# A nanobody against a DUF7718 domain

The surface this nanobody covers has three parts: a helical face, a patch of strands with both charged and greasy side chains, and a hydrophobic loop linking the two. It belongs to a DUF7718 domain-containing protein from unclassified Ignavibacteria. The structures here are modeled, and every effect on binding is predicted from them rather than measured.

Target sequence: MIKKVIKIPLDKDSRIIVVFQRERNEIANFVVVLETKLMDLEVKLEEWRQVLRFDSAHGYPHMDKMDKHGNKTEVIKFDYLTNKEALTISIDLIKNNYKDFVKSFLRNNGD

Starting nanobody: QVQLQESGGGLVQPGGSLRLSCAASGTIYILGLPGWYRQAPGKERELVASILSNGLIKYAESVEGRFTISRDNVKNTLYLQMNSLKPEDTAMYYCRDVVSSSWGQGTQVTVSS

The predicted pose of the binder on its target:
Amino acid sequence: MIKKVIKIPLDKDSRIIVVFQRERNEIANFVVVLETKLMDLEVKLEEWRQVLRFDSAHGYPHMDKMDKHGNKTEVIKFDYLTNKEALTISIDLIKNNYKDFVKSFLRNNGD
Amino acid sequence: QVQLQESGGGLVQPGGSLRLSCAASGTIYILGLPGWYRQAPGKERELVASILSNGLIKYAESVEGRFTISRDNVKNTLYLQMNSLKPEDTAMYYCRDVVSSSWGQGTQVTVSS
């Protein structure tokens, strides 16, 4: 079983983190995270914050959307996809839409 | 932000056909992971069909061979052609945009003899 970690920069403030384990010709599990850089006002430091996460936990692909306070705001099941399909599709979806995902993450309710 | 409007539902007899449309406004990427879902009374909402980013299409087993999902990128519209309709296809049908996490209002499909 081989674990791989890939970082895909999107712009100066956004990136994708991909983690997966391959077993033979299959993806045994995966995590794909969209991160954005935010200033933590309490410590006056920039930190990478998780905007959304696709993973294979619980035995099926799913996506969790977060708010800027770290709360899950939505969970979307993709239980009709294999892990391999979900891994590829999640990267493509994020690459094409990350600005909208980050905007939604930042827009709401806070501060 | 993204507004979705389903249309094309109605009452049909078994064996009939309907074509559903989902018009989207306000986004270029409604077709990023677009799909049709349905919900019958007392049941959970279930996938009917989805177009994946690589162009591959997923259908629920119960509709494969009878339903066809398609899209028109110029009109920013998603379609579901439903043929050989059965009473068990009776449900409210919804389209979805994963990016905005919006559902449309739905369009009712009723198949009865």

Numbering runs sequentially along each chain, with no antibody scheme. The binder's CDR1 lies along target I89, L93 and N97, its CDR2 and framework meet target Y80, L81 and E85, and its CDR3 reaches target K65, E74 and I76. Each mutant is made from the current lead, initially the starting nanobody, and compared with it. Substitutions always refer to the binder.

## The helical face

The predicted verdict on G32N/S53R is a loss. In the lead, G32 of CDR1 grazes target L93, and S53 of CDR2 grazes target I89 and D92. The mutant cannot be placed reliably, so we have no new contacts to inspect, and either substitution could be responsible.

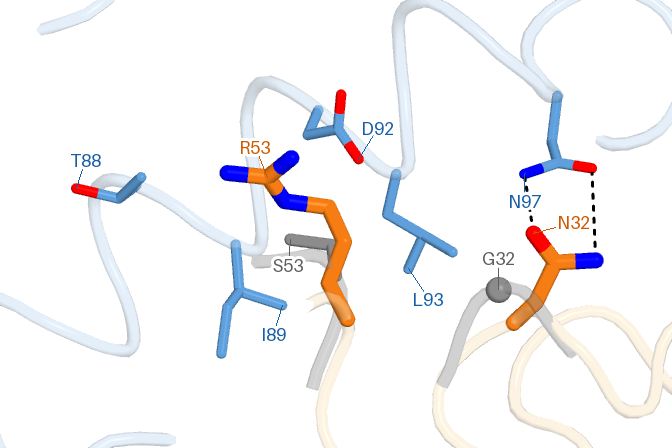
G32N/S53R near target I89, D92 and L93, with old side chains gray, new ones orange and target residues blue. Here and below, any dashes link polar atoms that lie close in one sampled model; the description keeps to bonds found in a majority of the models.

According to the prediction, G32L/S53T binds worse than the current lead. Threonine is a modest change and leucine ought to suit target L93, yet the binding mode again becomes uncertain. Position 32 may lack room for a side chain, or CDR1 may need glycine's backbone freedom.

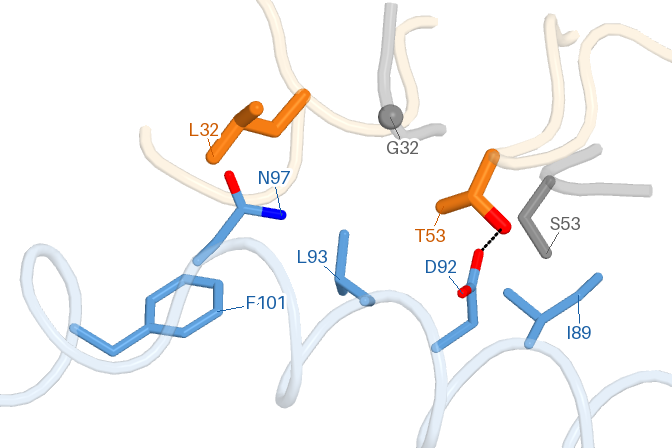
G32L/S53T near target I89, D92 and L93.

## The strands and the adjoining loop

The model says S53V/K58R/V98R greatly weakens the interface. K58 of CDR2 normally lies against target Y80 and L81 and pairs with E85, while V98 of CDR3 touches target F78 and hydrogen-bonds through its backbone to K65. No dependable complex emerges, but I suspect R98, which brings a long, charged side chain into greasy surroundings.

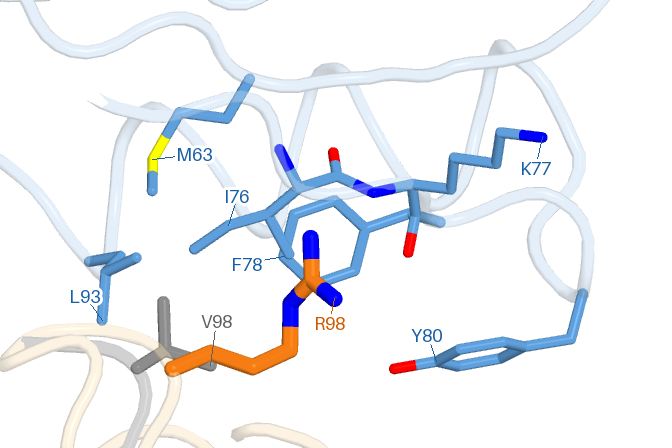
V98R near target M63, I76 and F78, with the mutant laid onto the lead's pose.

The sequence containing Y29E/L33I/R96D is predicted to bind much more loosely. In the lead, Y29 rests on target N97, L33 on target F78 and I89, and R96 of CDR3 on target I76, with a salt bridge to E74. The new arrangement is unresolved, though an aspartate facing that glutamate would plausibly be repelled.

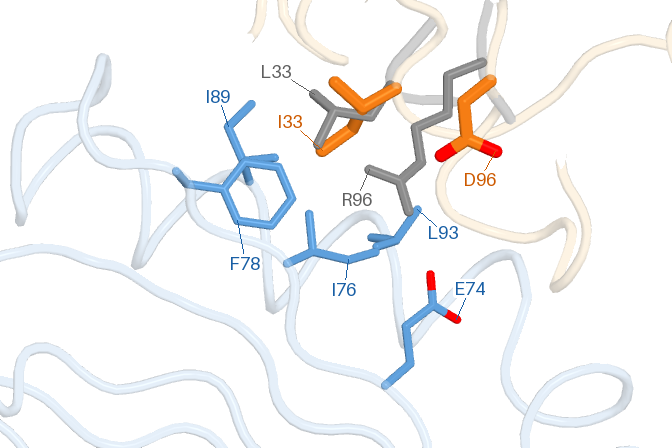
L33I and R96D near target E74, I76, F78 and I89.

Introduce G32E/R96P/S101G and you get a steep decline in predicted binding, with no settled orientation. Glycine lacks the hydroxyl of binder S101, which hydrogen-bonds to target K65 and E74. Proline removes the salt bridge and constrains the CDR3 backbone, and G32 is replaced again, so there are several possible causes.

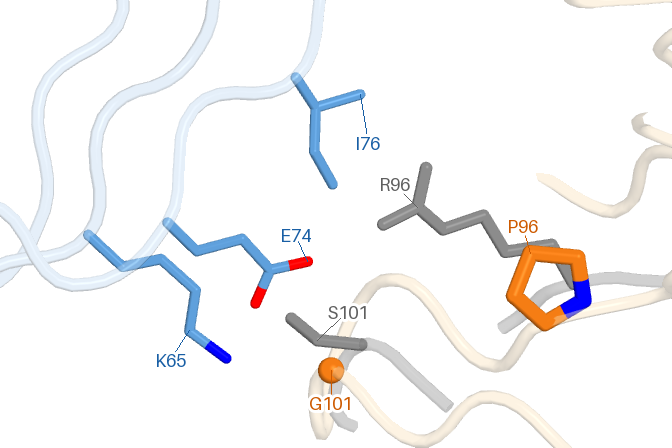
R96P and S101G near target K65, E74 and I76.

Were the binder to take on V99I/S101R, the expected result would be a large loss of binding. V99 sits against target N97 and F101, its backbone bonded to K65. Isoleucine adds only one carbon, whereas arginine replaces a small hydrogen-bonding residue with a positive charge near that lysine. The latter looks more disruptive, but there is no trustworthy structure to check.

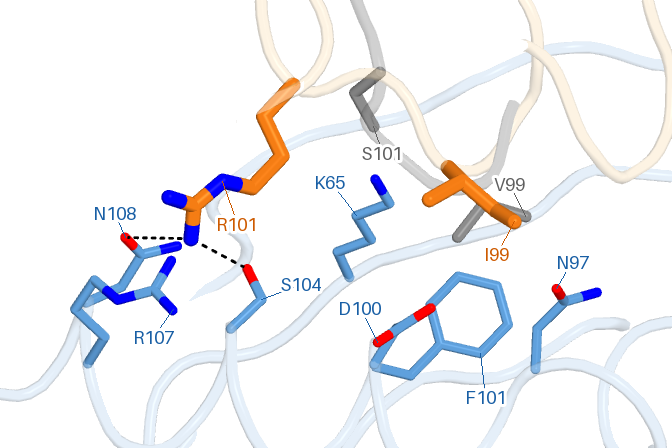
V99I/S101R near target K65, N97 and F101.

For R96Y/V98M/S101A, the computed verdict is a heavy loss. The mutant, which cannot be positioned with confidence, gives up the charge that pairs with target E74, the compact valine beside target F78 and the serine hydroxyl. Three different replacements of binder S101 have now accompanied large losses, which suggests it matters, although none was made alone.

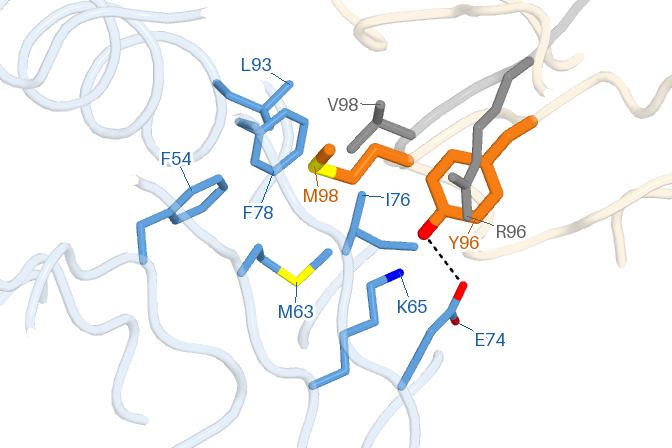
R96Y and V98M near target K65, E74, I76 and F78.

By the prediction, Y29Q/R96W binds about as well as the current lead. Q29 lets go of target N97, while W96 trades the salt bridge for contact with target I76 and F78. Binder V98 shifts from target F78 to L93, K58 leaves target L81, and V99 loses its backbone bond to target K65. The salt bridge therefore seems dispensable, perhaps because hydrophobic contact can compensate.

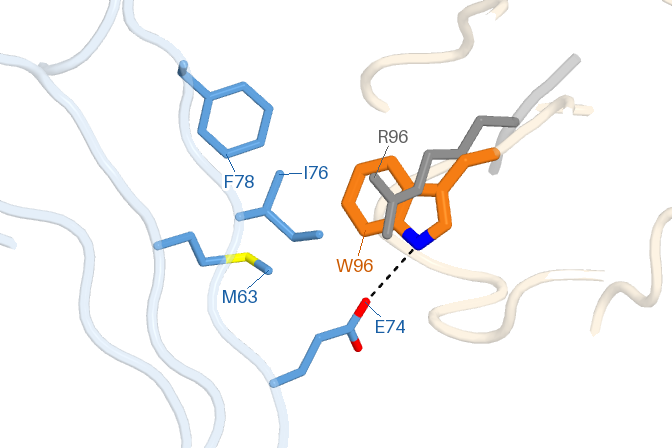
R96W near target M63, E74, I76 and F78.

## Where the loop meets the helix

The model says L33F/L52S/S53F leaves the interface about as strong as before. F33 keeps target F78 and I89 and reaches L81, which the shortened S52 in CDR2 gives up, so one may be covering for the other. F53 finds no lasting partner. Binder L56 and V98 pick up target E85 and L93, respectively, while binder Y29 and R96 slip off target N97 and I76.

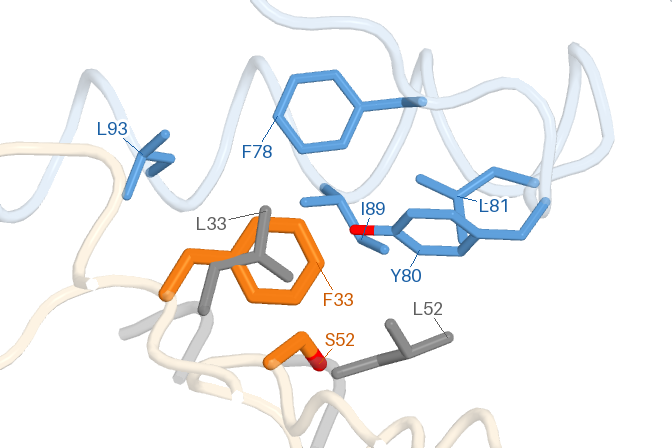
L33F and L52S near target F78, L81 and I89.

The sequence containing Y29E/G32L binds more loosely in the prediction, and its placement is uncertain. It removes the ring beside target N97 and adds bulk beside target L93. Since glutamine was tolerated at 29, losing the ring is probably not the problem. The negative charge or the loss of glycine is more likely.

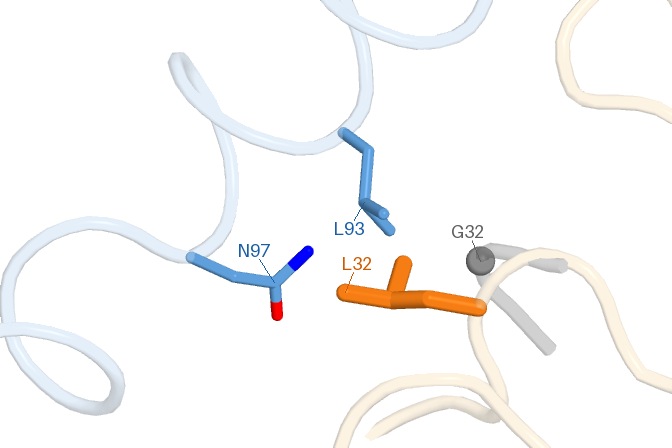
G32L near target L93 and N97, with the mutant laid onto the lead's pose.

Introduce L33Y/S53G/V98F and predicted binding falls sharply. Both new rings replace aliphatic side chains touching target F78, so crowding is plausible, as is the cost of burying a tyrosine hydroxyl. No reliable complex shows which, but phenylalanine was tolerated at 33, whereas every V98 replacement has come with a large loss.

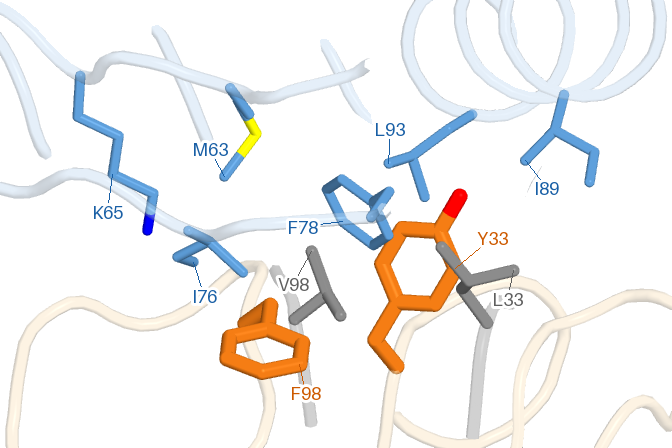
L33Y and V98F near target I76, F78, I89 and L93.

With S50R/L52Y/S53L, the expected result would be a major loss of binding. S50 only brushes target Y80, and L52 fits against target L81 and I89. Enlarging three nearby CDR2 residues may overfill this junction, though the model offers no firm arrangement. Size at 53 alone is a poor explanation, since phenylalanine was accommodated there.

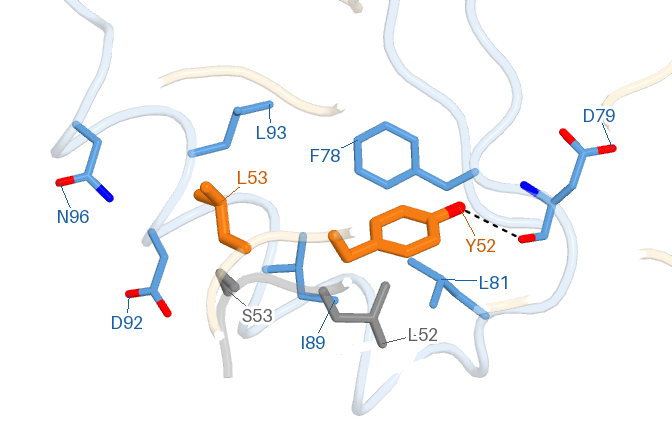
L52Y and S53L near target L81, I89 and D92.

## Along the helix and across to the strands

The predicted verdict on L31N/G55D is a gain, and this mutant becomes the current lead. L31 of CDR1 had no consistent partner, but N31 touches target N96 and makes a backbone hydrogen bond to target N97, a polar setting that should suit asparagine. D55 in CDR2, like the glycine, makes no stable contact, so any contribution is unexplained.

Around them, binder V98 gains target I76 and L93, Y29 moves from target N97 to D100, and L52 leaves target L81. Binder R96 loses target I76 and now sits close to the like charge of target K65.

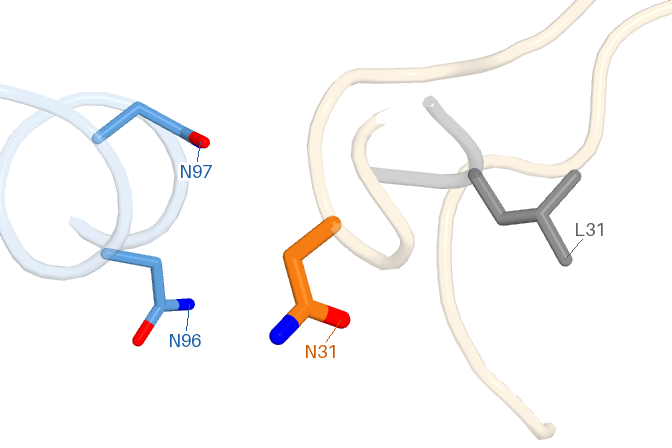
L31N near target N96 and N97, with the previous binder laid onto the new pose.

According to the prediction, Y29K/I30E/L33I binds better than the current lead, and it takes over. Where tyrosine merely leaned on target D100, K29 forms a salt bridge, and that acidic neighbor might also explain why the Y29E mutants fared badly. I33 keeps leucine's contacts with target F78, I89 and L93, and position 30 stays unengaged. Binder L52 regains target L81, and V99 adds target D100. The charge pair is the most visible gain, but it is not tested alone.

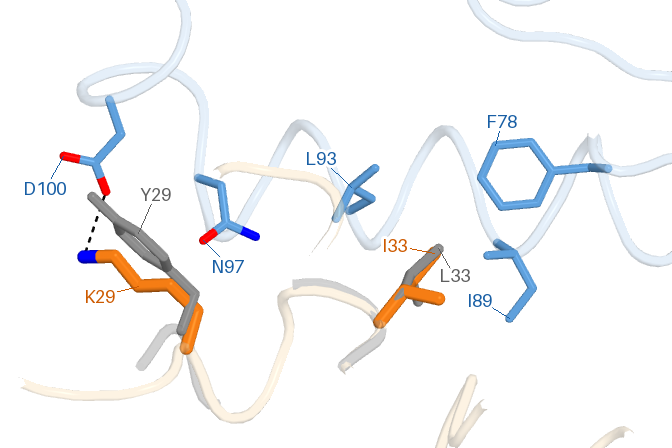
Y29K and L33I near target F78, I89, L93 and D100.

The model says E30R/N31R/I33L leaves binding essentially unchanged, so the lead stays. R31 keeps asparagine's contacts and adds a salt bridge to target D92 and a hydrogen bond to target N96. R30 has no regular partner, and L33 touches the same residues as isoleucine. The extra polar bonds bring no evident benefit, perhaps because they must compete with water.

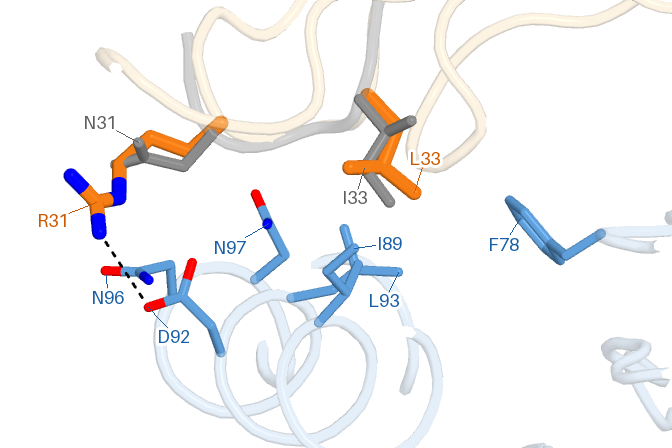
N31R and I33L near target I89, D92, N96 and N97.

The sequence containing N31M/L56Y/R96L is predicted to bind more tightly and becomes the lead. L56 of CDR2 only skimmed target E85 and I89, whereas Y56 lies against E85 and hydrogen-bonds to it. Binder L96 gives up the salt bridge to target E74 but rests on I76 and removes the positive charge near K65. Binder Y37, in the framework, gains a hydrogen bond and side-chain contact with target Y80, and V99 reaches target L93.

There are costs. M31 loses asparagine's contacts, K29 loses its salt bridge, I33 leaves target F78, and K58 no longer leans on target Y80. I infer that the changes at 56 and 96 outweigh these, though their shares cannot be separated.

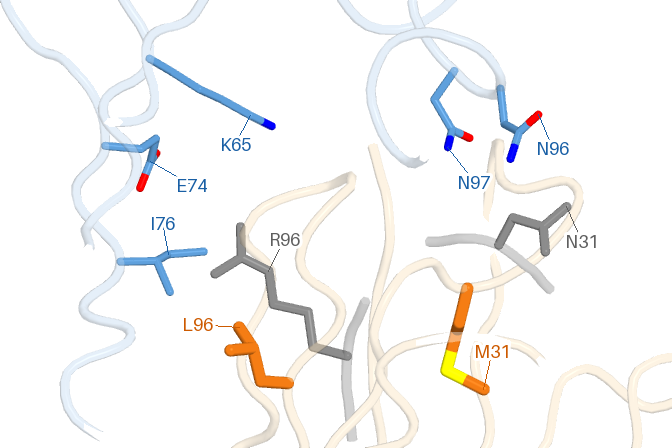
N31M and R96L near target K65, E74, I76, N96 and N97.

## What the surface favors

The best design overall carries Y29K/I30E/L31M/L33I/G55D/L56Y/R96L. It is predicted to bind far better than the starting nanobody, with a confidently modeled interface.

Final nanobody: QVQLQESGGGLVQPGGSLRLSCAASGTIKEMGIPGWYRQAPGKERELVASILSNDYIKYAESVEGRFTISRDNVKNTLYLQMNSLKPEDTAMYYCLDVVSSSWGQGTQVTVSS

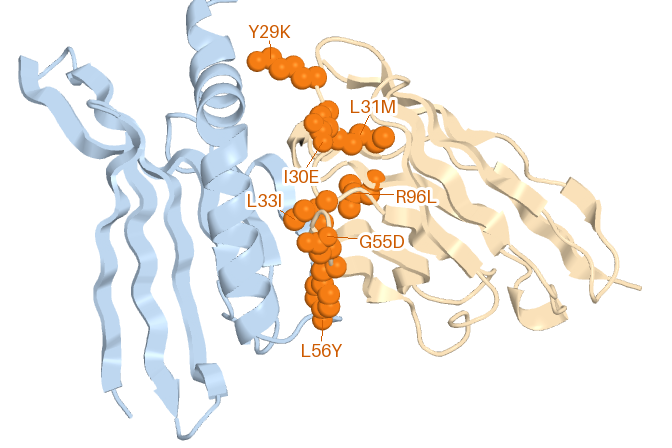
The whole final complex, target pale blue and binder pale orange, with side chains that differ from the start as orange spheres.

The predictions favor a hydrophobic center made of medium-sized aliphatic side chains. Binder I33 and L52 cover target L81, I89 and L93. Binder L96 and V98 cover target M63, I76 and F78, and V99 meets target L93, N97 and F101.

Around that center, they favor well-placed hydrogen-bonding groups. Binder Y37, supported by L47, engages target Y80. Y56 and K58 both hold target E85, with K58 also bonding to the backbone of target Y80. Binder S101 and the V99 backbone hold target K65. The salt bridges from positions 29, 31 and 96 appear optional, since the best design has none of them.

The predictions argue against replacing binder G32 or S101, enlarging V98, crowding CDR2 around 50 and 52, or putting acids at 29 and 96, near target D100 and E74. Each of these cautions is inferred from mutants carrying several substitutions at once.